The target was a putative tail fiber assembly protein from Enterobacterales, and the sequence used may represent just one domain of it.

Target sequence: MVRSQKCELMKTPFTSAQWQQQAGYEKQHLMGVAKEHIASLQYAVDLKMATDEEQAALAEWKKYCVLLNRVDCSAAPDIQWPELPS

The binding site lay mainly along a helical stretch from Thr15 to Val33, together with Tyr64 and loop residues between Pro77 and Leu84. The binder was a nanobody, numbered sequentially along its chain, that faced the site with its three CDR loops and part of its framework.

Starting nanobody sequence: QVQLVESGGALVQPGGSLRLSCAASGFTSKILSVRWYRQAPGKEREWVAGMGYFLGLISYEDSVKGRFTISRDDARNTVYLQMNSLKPEDTAVYYCNVLSDGNYWGQGTQVTVSS

In silico complex, binder last:
Amino acid sequence: MVRSQKCELMKTPFTSAQWQQQAGYEKQHLMGVAKEHIASLQYAVDLKMATDEEQAALAEWKKYCVLLNRVDCSAAPDIQWPELPS
Amino acid sequence: QVQLVESGGALVQPGGSLRLSCAASGFTSKILSVRWYRQAPGKEREWVAGMGYFLGLISYEDSVKGRFTISRDDARNTVYLQMNSLKPEDTAVYYCNVLSDGNYWGQGTQVTVSS
């Protein structure tokens, strides 16, 4: 007896909610990475000891955080993630 | 240094198959997701397939469902796109996108489907 194995072999489509949850995890992880870079530079700037290069790097990482925070997870899985600062 | 190297693009006849590879090296953080994009001449880059590692998700753009399969080999740190039943409309440069401690792109590999 041939059963409807075609129905059993088809994957259940993942919901947009699941993809949005995945994107939320990704965003949180990238924010954490950025915060670590910012913390290492912020003391030099706060103490007025930062080089021009360190001050520029801090600004770029803060800009990266602003761009990350604006990422719309409802566009998942097709999300335009910002590129890392140089 | 982080590198993504796509390979496997070729000229094939309609109905043919290709397997694209995206070899990742130099990553010190875990990979969070991988996406395949393509860009045909004169068109915007479009998403084709994605694999989300946190929840184990896999999805495909509607026009490639049932024909394309995304997979990975963690031992080789490589992601694949198996493309079957290729059509002229699949002609494009295919790009691998990897999200890890940041967002990384390969340089692309050309796929041409022509009789």
């Amino acid at each position: 007896m041939v059963r409807s194995q075609k129905c059993e072999l088809m994957k259940t489509p993942f919901t947009s909610a699941q993809w949005q949850q995945q994107a939320g995890y990704e965003k949180q992880h990238l924010m954490g990475v950025a915060k670590e870079h910012i913390a290492s530079l912020q003391y030099a700037v706060d103490l007025k000891m930062a080089t021009d290069e360190e001050q520029a790097a801090l600004a770029e990482w803060k800009k990266y955080c602003v761009l990350l925070n604006r990422v719309d997870c409802s566009a998942a899985p097709d999300i335009q993630w910002p590129e890392l600062p140089s | 240094q982080v590198q993504l190297v796509e390979s496997g693009g070729a000229l094939v006849q309609p109905g043919g198959s290709l397997r694209l590879s995206c070899a990742a090296s130099g990553f010190t953080s875990k990979i969070l997701s991988v996406r395949w994009y393509r860009q045909a001449p004169g068109k915007e880059r479009e998403w084709v397939a994605g694999m989300g590692y946190f929840l184990g998700l896999i999805s495909y753009e509607d026009s490639v469902k049932g024909r394309f399969t995304i997979s990975r080999d963690d031992a080789r740190n490589t992601v694949y796109l198996q493309m079957n039943s290729l059509k002229p409309e699949d002609t494009a440069v295919y790009y691998c996108n990897v999200l890890s401690d940041g967002n990384y792109w390969g340089q692309g590999t050309q796929v041409t489907v022509s009789s």

All structures and binding outcomes here were computer predictions, not measurements. Each design was made from, and compared with, the best one so far, called the parent sequence. Changed residues always belong to the nanobody, and the residues they touch belong to the target.

## Design 1: G50N and F54Y

Both changes lay in CDR2. Gly50 grazed the target's Trp19, while Phe54 packed against Gln22 and Tyr25 and hydrogen-bonded to Gln22 through its backbone. The pair was predicted to be damaging. No reliable binding pose emerged, so neither change could be singled out.

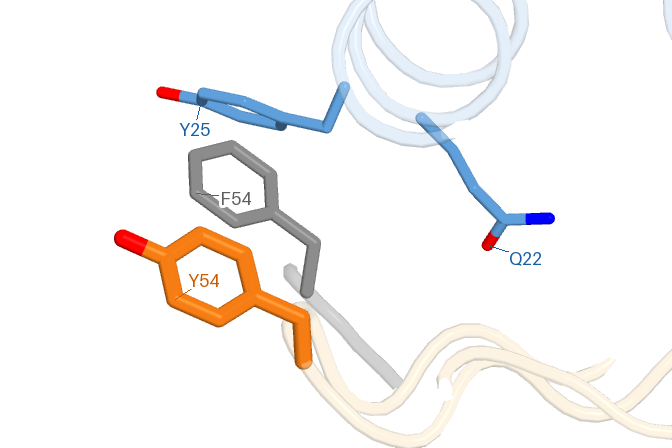
F54Y is shown with Gln22 and Tyr25, with the old side chain in gray, the new one in orange and target residues in blue. Each close-up shows one of several predicted models, with close polar atoms joined by dashes; some don't hold up in repeat predictions, and the text doesn't count them.

## Design 2: L57M and L99I

Leu57 in CDR2 rested against the target's Phe14, Gln18, Trp19 and Gln22, and Leu99 in CDR3 against Glu26, Leu30 and Trp81. Replacing both was predicted to be severely damaging and left the pose uncertain. The new residues were still hydrophobic, suggesting that shape mattered at one or both positions.

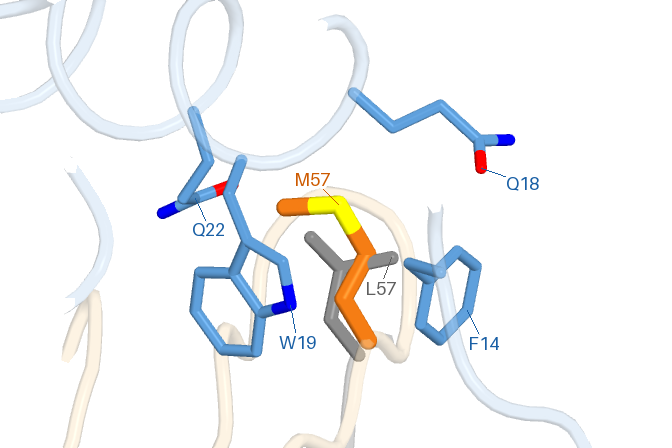
L57M is shown with the target's Phe14, Gln18, Trp19 and Gln22.

## Design 3: G50H and G52I

These CDR2 glycines lay near the target's Trp19, with Gly52 also brushing Gln22. The changes were predicted to be highly damaging, and no dependable complex formed. Glycine has no side chain, so the larger residues may have crowded the interface or distorted the loop.

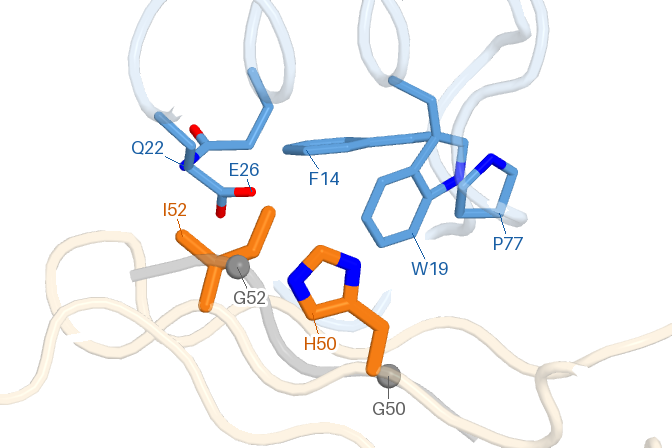
G50H and G52I appear with target residues including Trp19, Gln22 and Pro77.

## Design 4: L32W and G52L

Leu32 in CDR1 packed against the target's Glu26 and His29, with a backbone hydrogen bond to Gln22. Gly52 only skimmed Trp19 and Gln22. Enlarging both was predicted to be very damaging. The pose was unresolved, perhaps because there was too little room beside the helix.

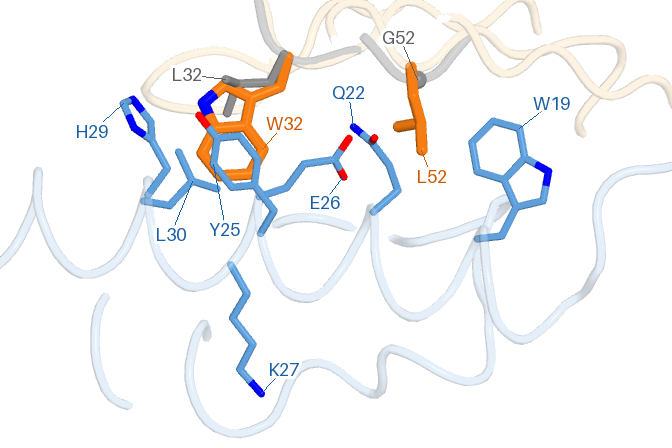
L32W and G52L, overlaid on the parent's pose, appear with target residues including Trp19, Gln22, Glu26 and His29.

## Design 5: D101E

Asp101 in CDR3 lightly touched the target's Leu30, Val33 and Leu84. This single change was predicted to be advantageous and entered the parent sequence. Glu101 kept the negative charge and those faint contacts, and also brushed His29. Its extra reach may have helped, though such weak contacts explained little.

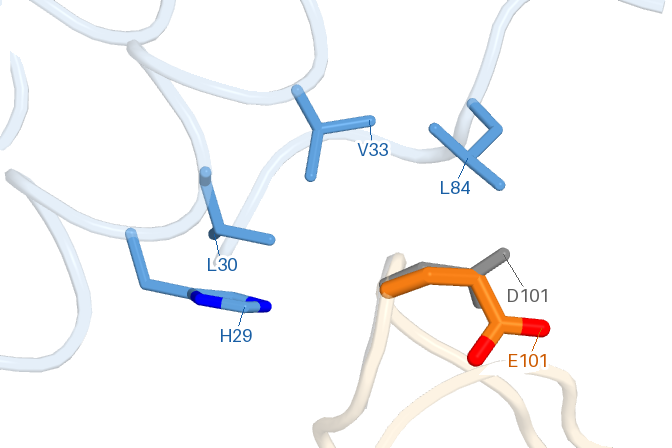
D101E is shown with the target's His29, Leu30, Val33 and Leu84.

## Design 6: S100A and N103S

In CDR3, Ser100 grazed the target's His29 and Leu30, while Asn103 packed on Trp81 and hydrogen-bonded to its backbone. Together the changes were predicted to be damaging. Ala100 kept the light contacts, and Ser103 still packed on Trp81 but lacked the hydrogen bond. The cost could not be assigned to either alone.

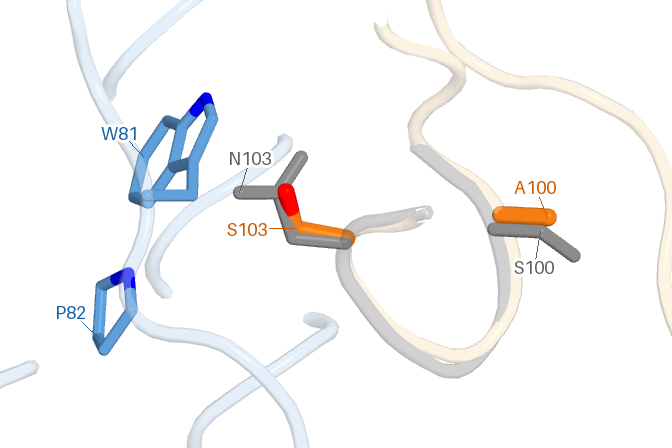
The view of S100A and N103S includes the target's Trp81 and Pro82.

## Design 7: R35L and S59R

Arg35 in CDR1 formed a salt bridge with the target's Glu26 and a hydrogen bond to the Pro77 backbone. Ser59 in CDR2 touched Trp19 and hydrogen-bonded to it. This design was predicted to be damaging. Leu35 merely packed on Pro77, Arg59 only packed on Trp19, and nearby CDR2 contacts shifted. Arginine may have been too long to replace serine's close-range bond.

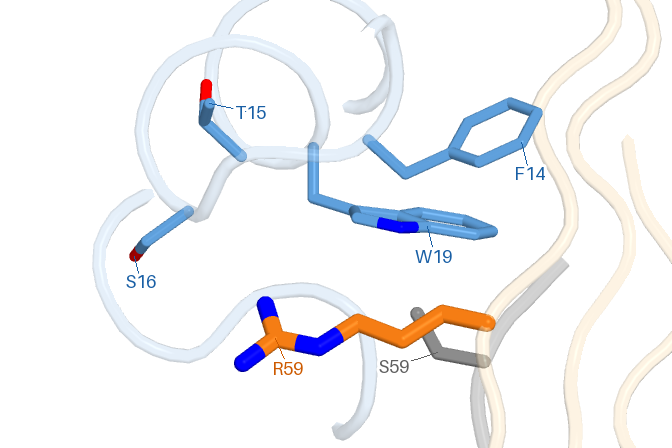
S59R is shown with the target's Phe14, Thr15, Ser16 and Trp19.

## Design 8: G50N and L57F

Gly50 sat at the edge of the target's Trp19, and Leu57 lay against Phe14, Gln18, Trp19 and Gln22. The combination was predicted to be strongly damaging, with no credible pose. Every design that enlarged Gly50 had now fared poorly, consistent with a cramped position, although each carried another change.

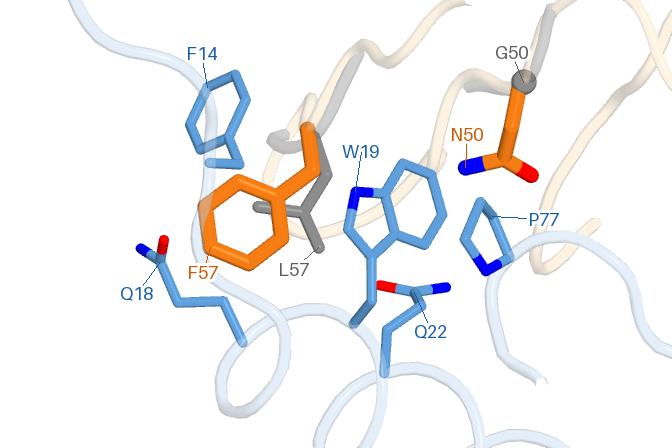
G50N and L57F, overlaid on the parent's pose, appear with the target's Phe14, Gln18, Trp19, Gln22 and Pro77.

## Design 9: K30E and F54Y

Lys30 in CDR1 hydrogen-bonded to the target's Tyr25, and Phe54 packed on Tyr25 and Gln22. These changes were predicted to be advantageous, and both were carried forward. Glu30 made no lasting contact, while Tyr54 preserved the packing and the backbone bond to Gln22. The contacts did not explain the gain, but tyrosine's acceptance here pointed to G50N as the likelier problem in Design 1.

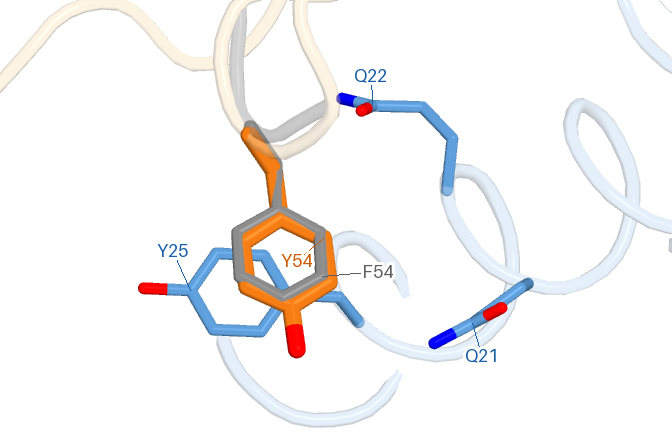
F54Y is shown with the target's Gln21, Gln22 and Tyr25.

## Design 10: L55R and S59R

Leu55 in CDR2 lay against the target's Gln18, Gln21 and Gln22, with a backbone bond to Gln22, and Ser59 bonded to Trp19. Introducing two arginines was predicted to be severely damaging. No convincing pose remained, possibly because long, charged side chains fitted poorly on this uncharged patch.

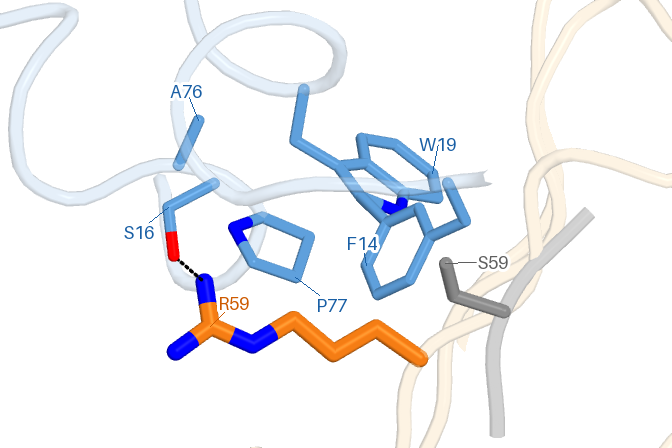
S59R appears with target residues including Phe14, Trp19 and Pro77.

## Design 11: Y53F and N103P

Tyr53 in CDR2 scarcely reached the target's Gln22, and Asn103 bonded to the Trp81 backbone. The pair was predicted to be damaging. Phe53 stayed peripheral, while Pro103 packed on Trp81, Pro82 and Glu83 without the hydrogen bond. The nanobody's Ser29 also lost a bond to the target's His29. Proline's rigid backbone may have offset its wider packing.

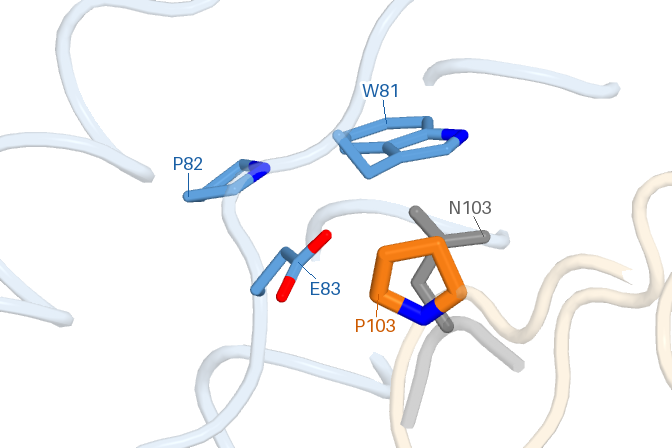
N103P is shown with the target's Trp81, Pro82 and Glu83.

## Design 12: S33F, L99I and E101R

Ser33 in CDR1 hydrogen-bonded to the target's Glu26, Leu99 packed on Glu26, Leu30 and Trp81, and Glu101 skimmed His29, Leu30, Val33 and Leu84. The trio was predicted to be highly damaging and yielded no trustworthy pose. Phenylalanine's bulk and missing hydroxyl, isoleucine's shape or the charge reversal could each have contributed.

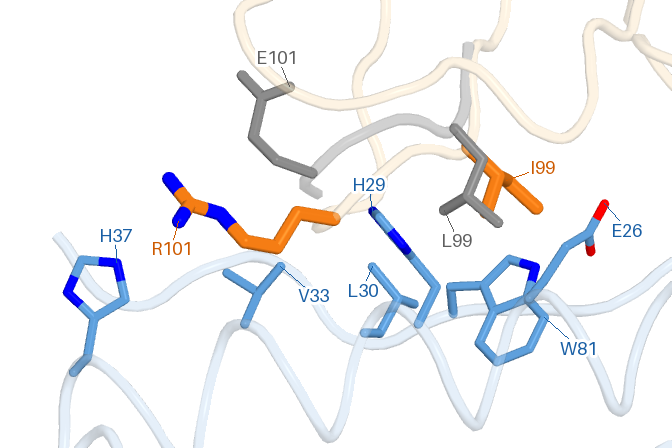
L99I and E101R, overlaid on the parent's pose, appear with target residues including Glu26, Leu30, Val33 and Trp81.

## Design 13: L99R and N103K

Leu99 and Asn103 both rested on the target's Trp81, with Leu99 also contacting Glu26 and Leu30. Making both basic was predicted to be very damaging, and the binding mode became uncertain. Despite the nearby glutamate, the hydrophobic surface of Leu30 and Trp81 probably suited charged side chains poorly.

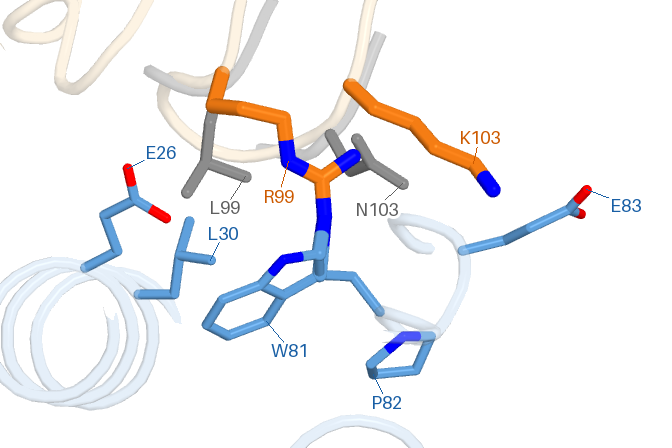
L99R and N103K appear with target residues including Glu26, Leu30 and Trp81.

## Design 14: S33G and I58Y

Ser33 bonded to the target's Glu26, while Ile58 in CDR2 brushed Phe14 and Trp19. These changes were predicted to be strongly damaging. Tyr58 packed on Phe14, but Gly33 lost the bond to Glu26. The nanobody's Ser29 and Tyr104 also lost their respective holds on His29 and Leu84. The added aromatic packing apparently could not compensate.

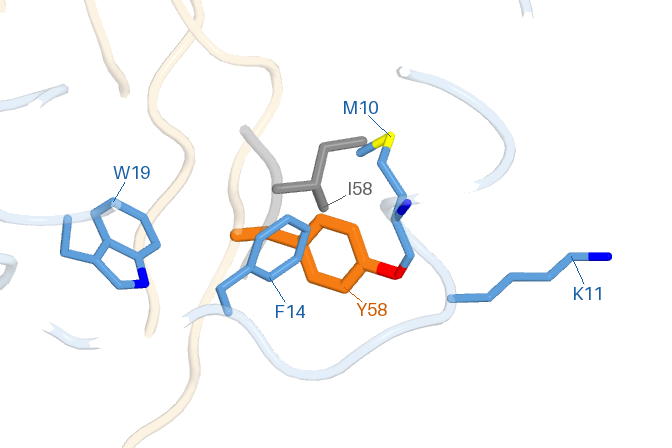
I58Y is shown with the target's Met10, Lys11, Phe14 and Trp19.

## Design 15: S59R and G102Y

Ser59 bonded to the target's Trp19, and Gly102 in CDR3 lay loosely beside Leu30 and Leu84. The design was predicted to be severely damaging, with no settled pose. S59R had fared poorly with each partner change, suggesting a preference for serine, though removing the loop glycine may also have hurt.

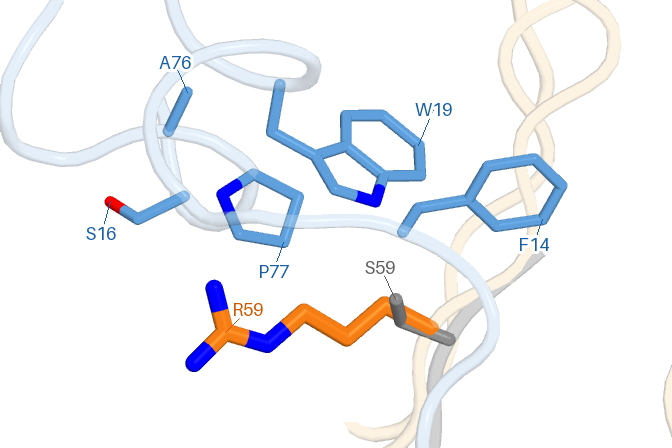
S59R appears with target residues including Ser16, Trp19 and Pro77.

## Design 16: L99V and N103S

Leu99 packed on the target's Glu26, Leu30 and Trp81, and Asn103 bonded to the Trp81 backbone. Shortening both was predicted to be advantageous, and this became the parent sequence. Both positions kept their packing, although Ser103 lacked the hydrogen bond. The nanobody's framework Tyr37 gained a bond to the Ile79 backbone and packing on Gln80, while its Ser100 backbone replaced Ser29 in bonding to the target's His29.

Smaller side chains may have let CDR3 settle closer. N103S had also appeared in Design 6, so its effect apparently depended on, or was outweighed by, the accompanying change.

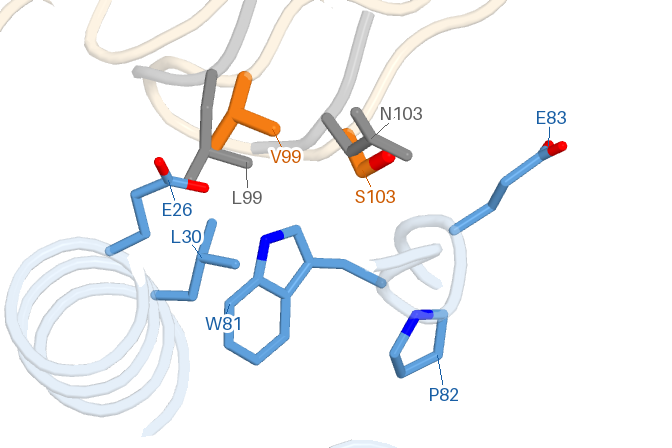
L99V and N103S appear with target residues including Glu26, Leu30 and Trp81.

## Design 17: S33N, L57I and Y104M

Ser33 bonded to the target's Glu26, Leu57 packed on Phe14, Gln18, Trp19 and Gln22, and Tyr104 in CDR3 rested on Leu84. The set was predicted to be highly damaging. Asn33 still bonded to Glu26 and Ile57 kept its partners, but Met104 made no stable contact. The nanobody's Arg35 lost its salt bridge, and its Tyr37 left Ile79 and Gln80. Lost Leu84 packing or crowding around Glu26 may have been responsible.

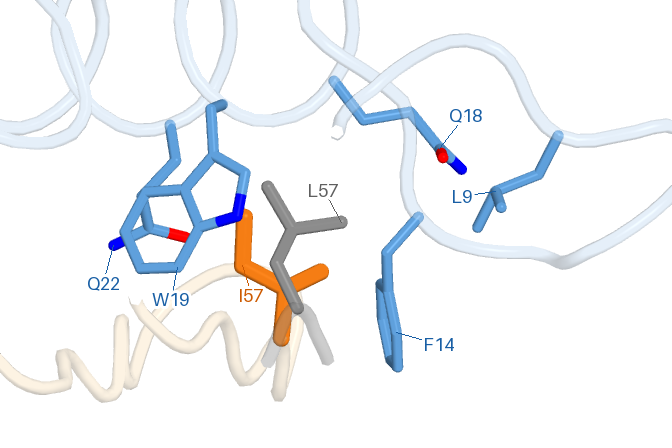
L57I appears with target residues including Phe14, Gln18, Trp19 and Gln22.

## Design 18: S29H, R35H and G56N

In this parent, Ser29 in CDR1 only grazed the target's His29, Arg35 bonded to Glu26 and the Pro77 backbone, and Gly56 in CDR2 brushed Phe14. The changes were predicted to be advantageous, and all were kept. The nanobody's new His29 packed against the target's His29 and hydrogen-bonded to it. His35 gave up arginine's bonds and packed on Trp19, while Asn56 made no persistent contact.

Elsewhere, the nanobody's Tyr37 traded Ile79 and Gln80 for packing on Asp78, and its Leu57 left Phe14. The new histidine contacts may have driven the gain, and the salt bridge was evidently dispensable in this setting.

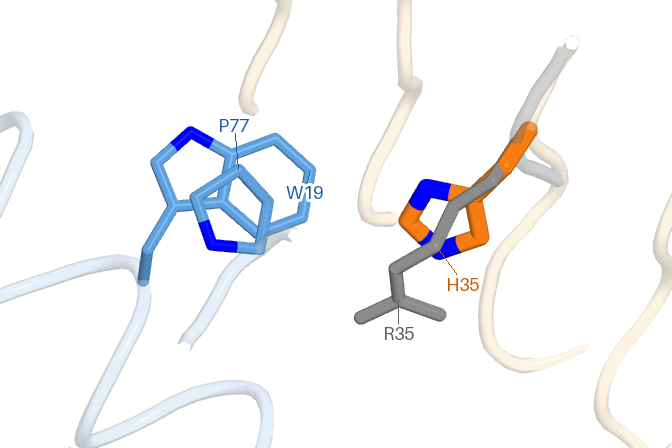
R35H is shown with the target's Trp19 and Pro77, with the parent overlaid on the new pose.

## Design 19: L32N, Y54L and G102R

Leu32 and Tyr54 both packed on the target's Tyr25 and made backbone bonds to Gln22, with Leu32 also touching Glu26 and His29. Gly102 skimmed Leu30, Tyr64 and Leu84. This combination was predicted to be very damaging and gave no reliable pose. Weaker packing around Tyr25, or a bulky charge replacing the glycine, could have been the cause.

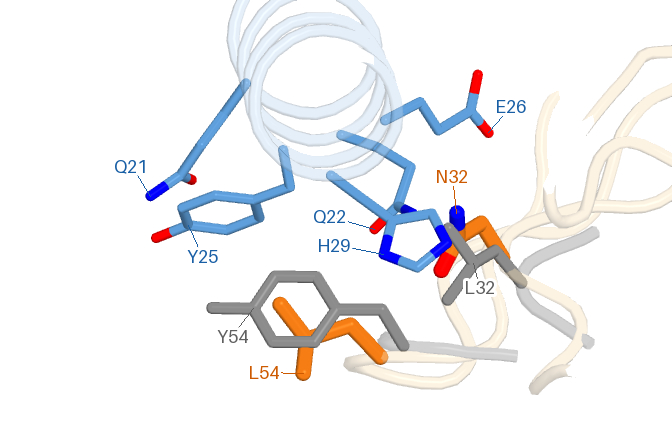
L32N and Y54L appear with target residues including Gln22, Tyr25, Glu26 and His29.

## What the predictions favored

Design 18 was the best overall, with a confidently modelled interface and predicted binding far better than at the start. It carried S29H, K30E, R35H, F54Y, G56N, L99V, D101E and N103S.

Final nanobody sequence: QVQLVESGGALVQPGGSLRLSCAASGFTHEILSVHWYRQAPGKEREWVAGMGYYLNLISYEDSVKGRFTISRDDARNTVYLQMNSLKPEDTAVYYCNVVSEGSYWGQGTQVTVSS

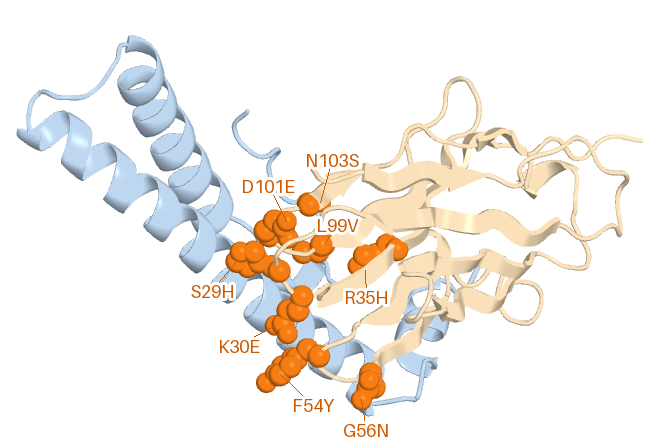
The final complex shows the target in pale blue, the nanobody in pale orange and the side chains that differ from the start as orange spheres.

The predictions favored close packing along the target's helix, supported by short polar contacts. The nanobody's Leu32, aromatic Tyr54 and Leu55 covered the surface around Gln22 and Tyr25, each bonding to Gln22 through its backbone. Leu57, His35 and a small, hydrogen-bonding Ser59 gathered around the target's Trp19. Ser33 supplied a hydroxyl to Glu26, while the nanobody's His29 and Ser100 backbone engaged the target's His29.

In CDR3, the favored residues were a compact, hydrophobic Val99 against the target's Leu30, a small Ser103 on Trp81, an aromatic Tyr104 on Leu84 and glutamate at position 101. The framework aromatics Tyr37 and Trp47, never varied, held the target's Pro77–Asp78 loop.

Most changes were tested in groups, so the cautions were tentative. The predictions disfavored designs that enlarged the nanobody's Gly50, Gly52 or Gly102, replaced Leu32, Ser33 or Leu57, or placed long, positively charged side chains at positions 55, 59, 99 or 101 to 103.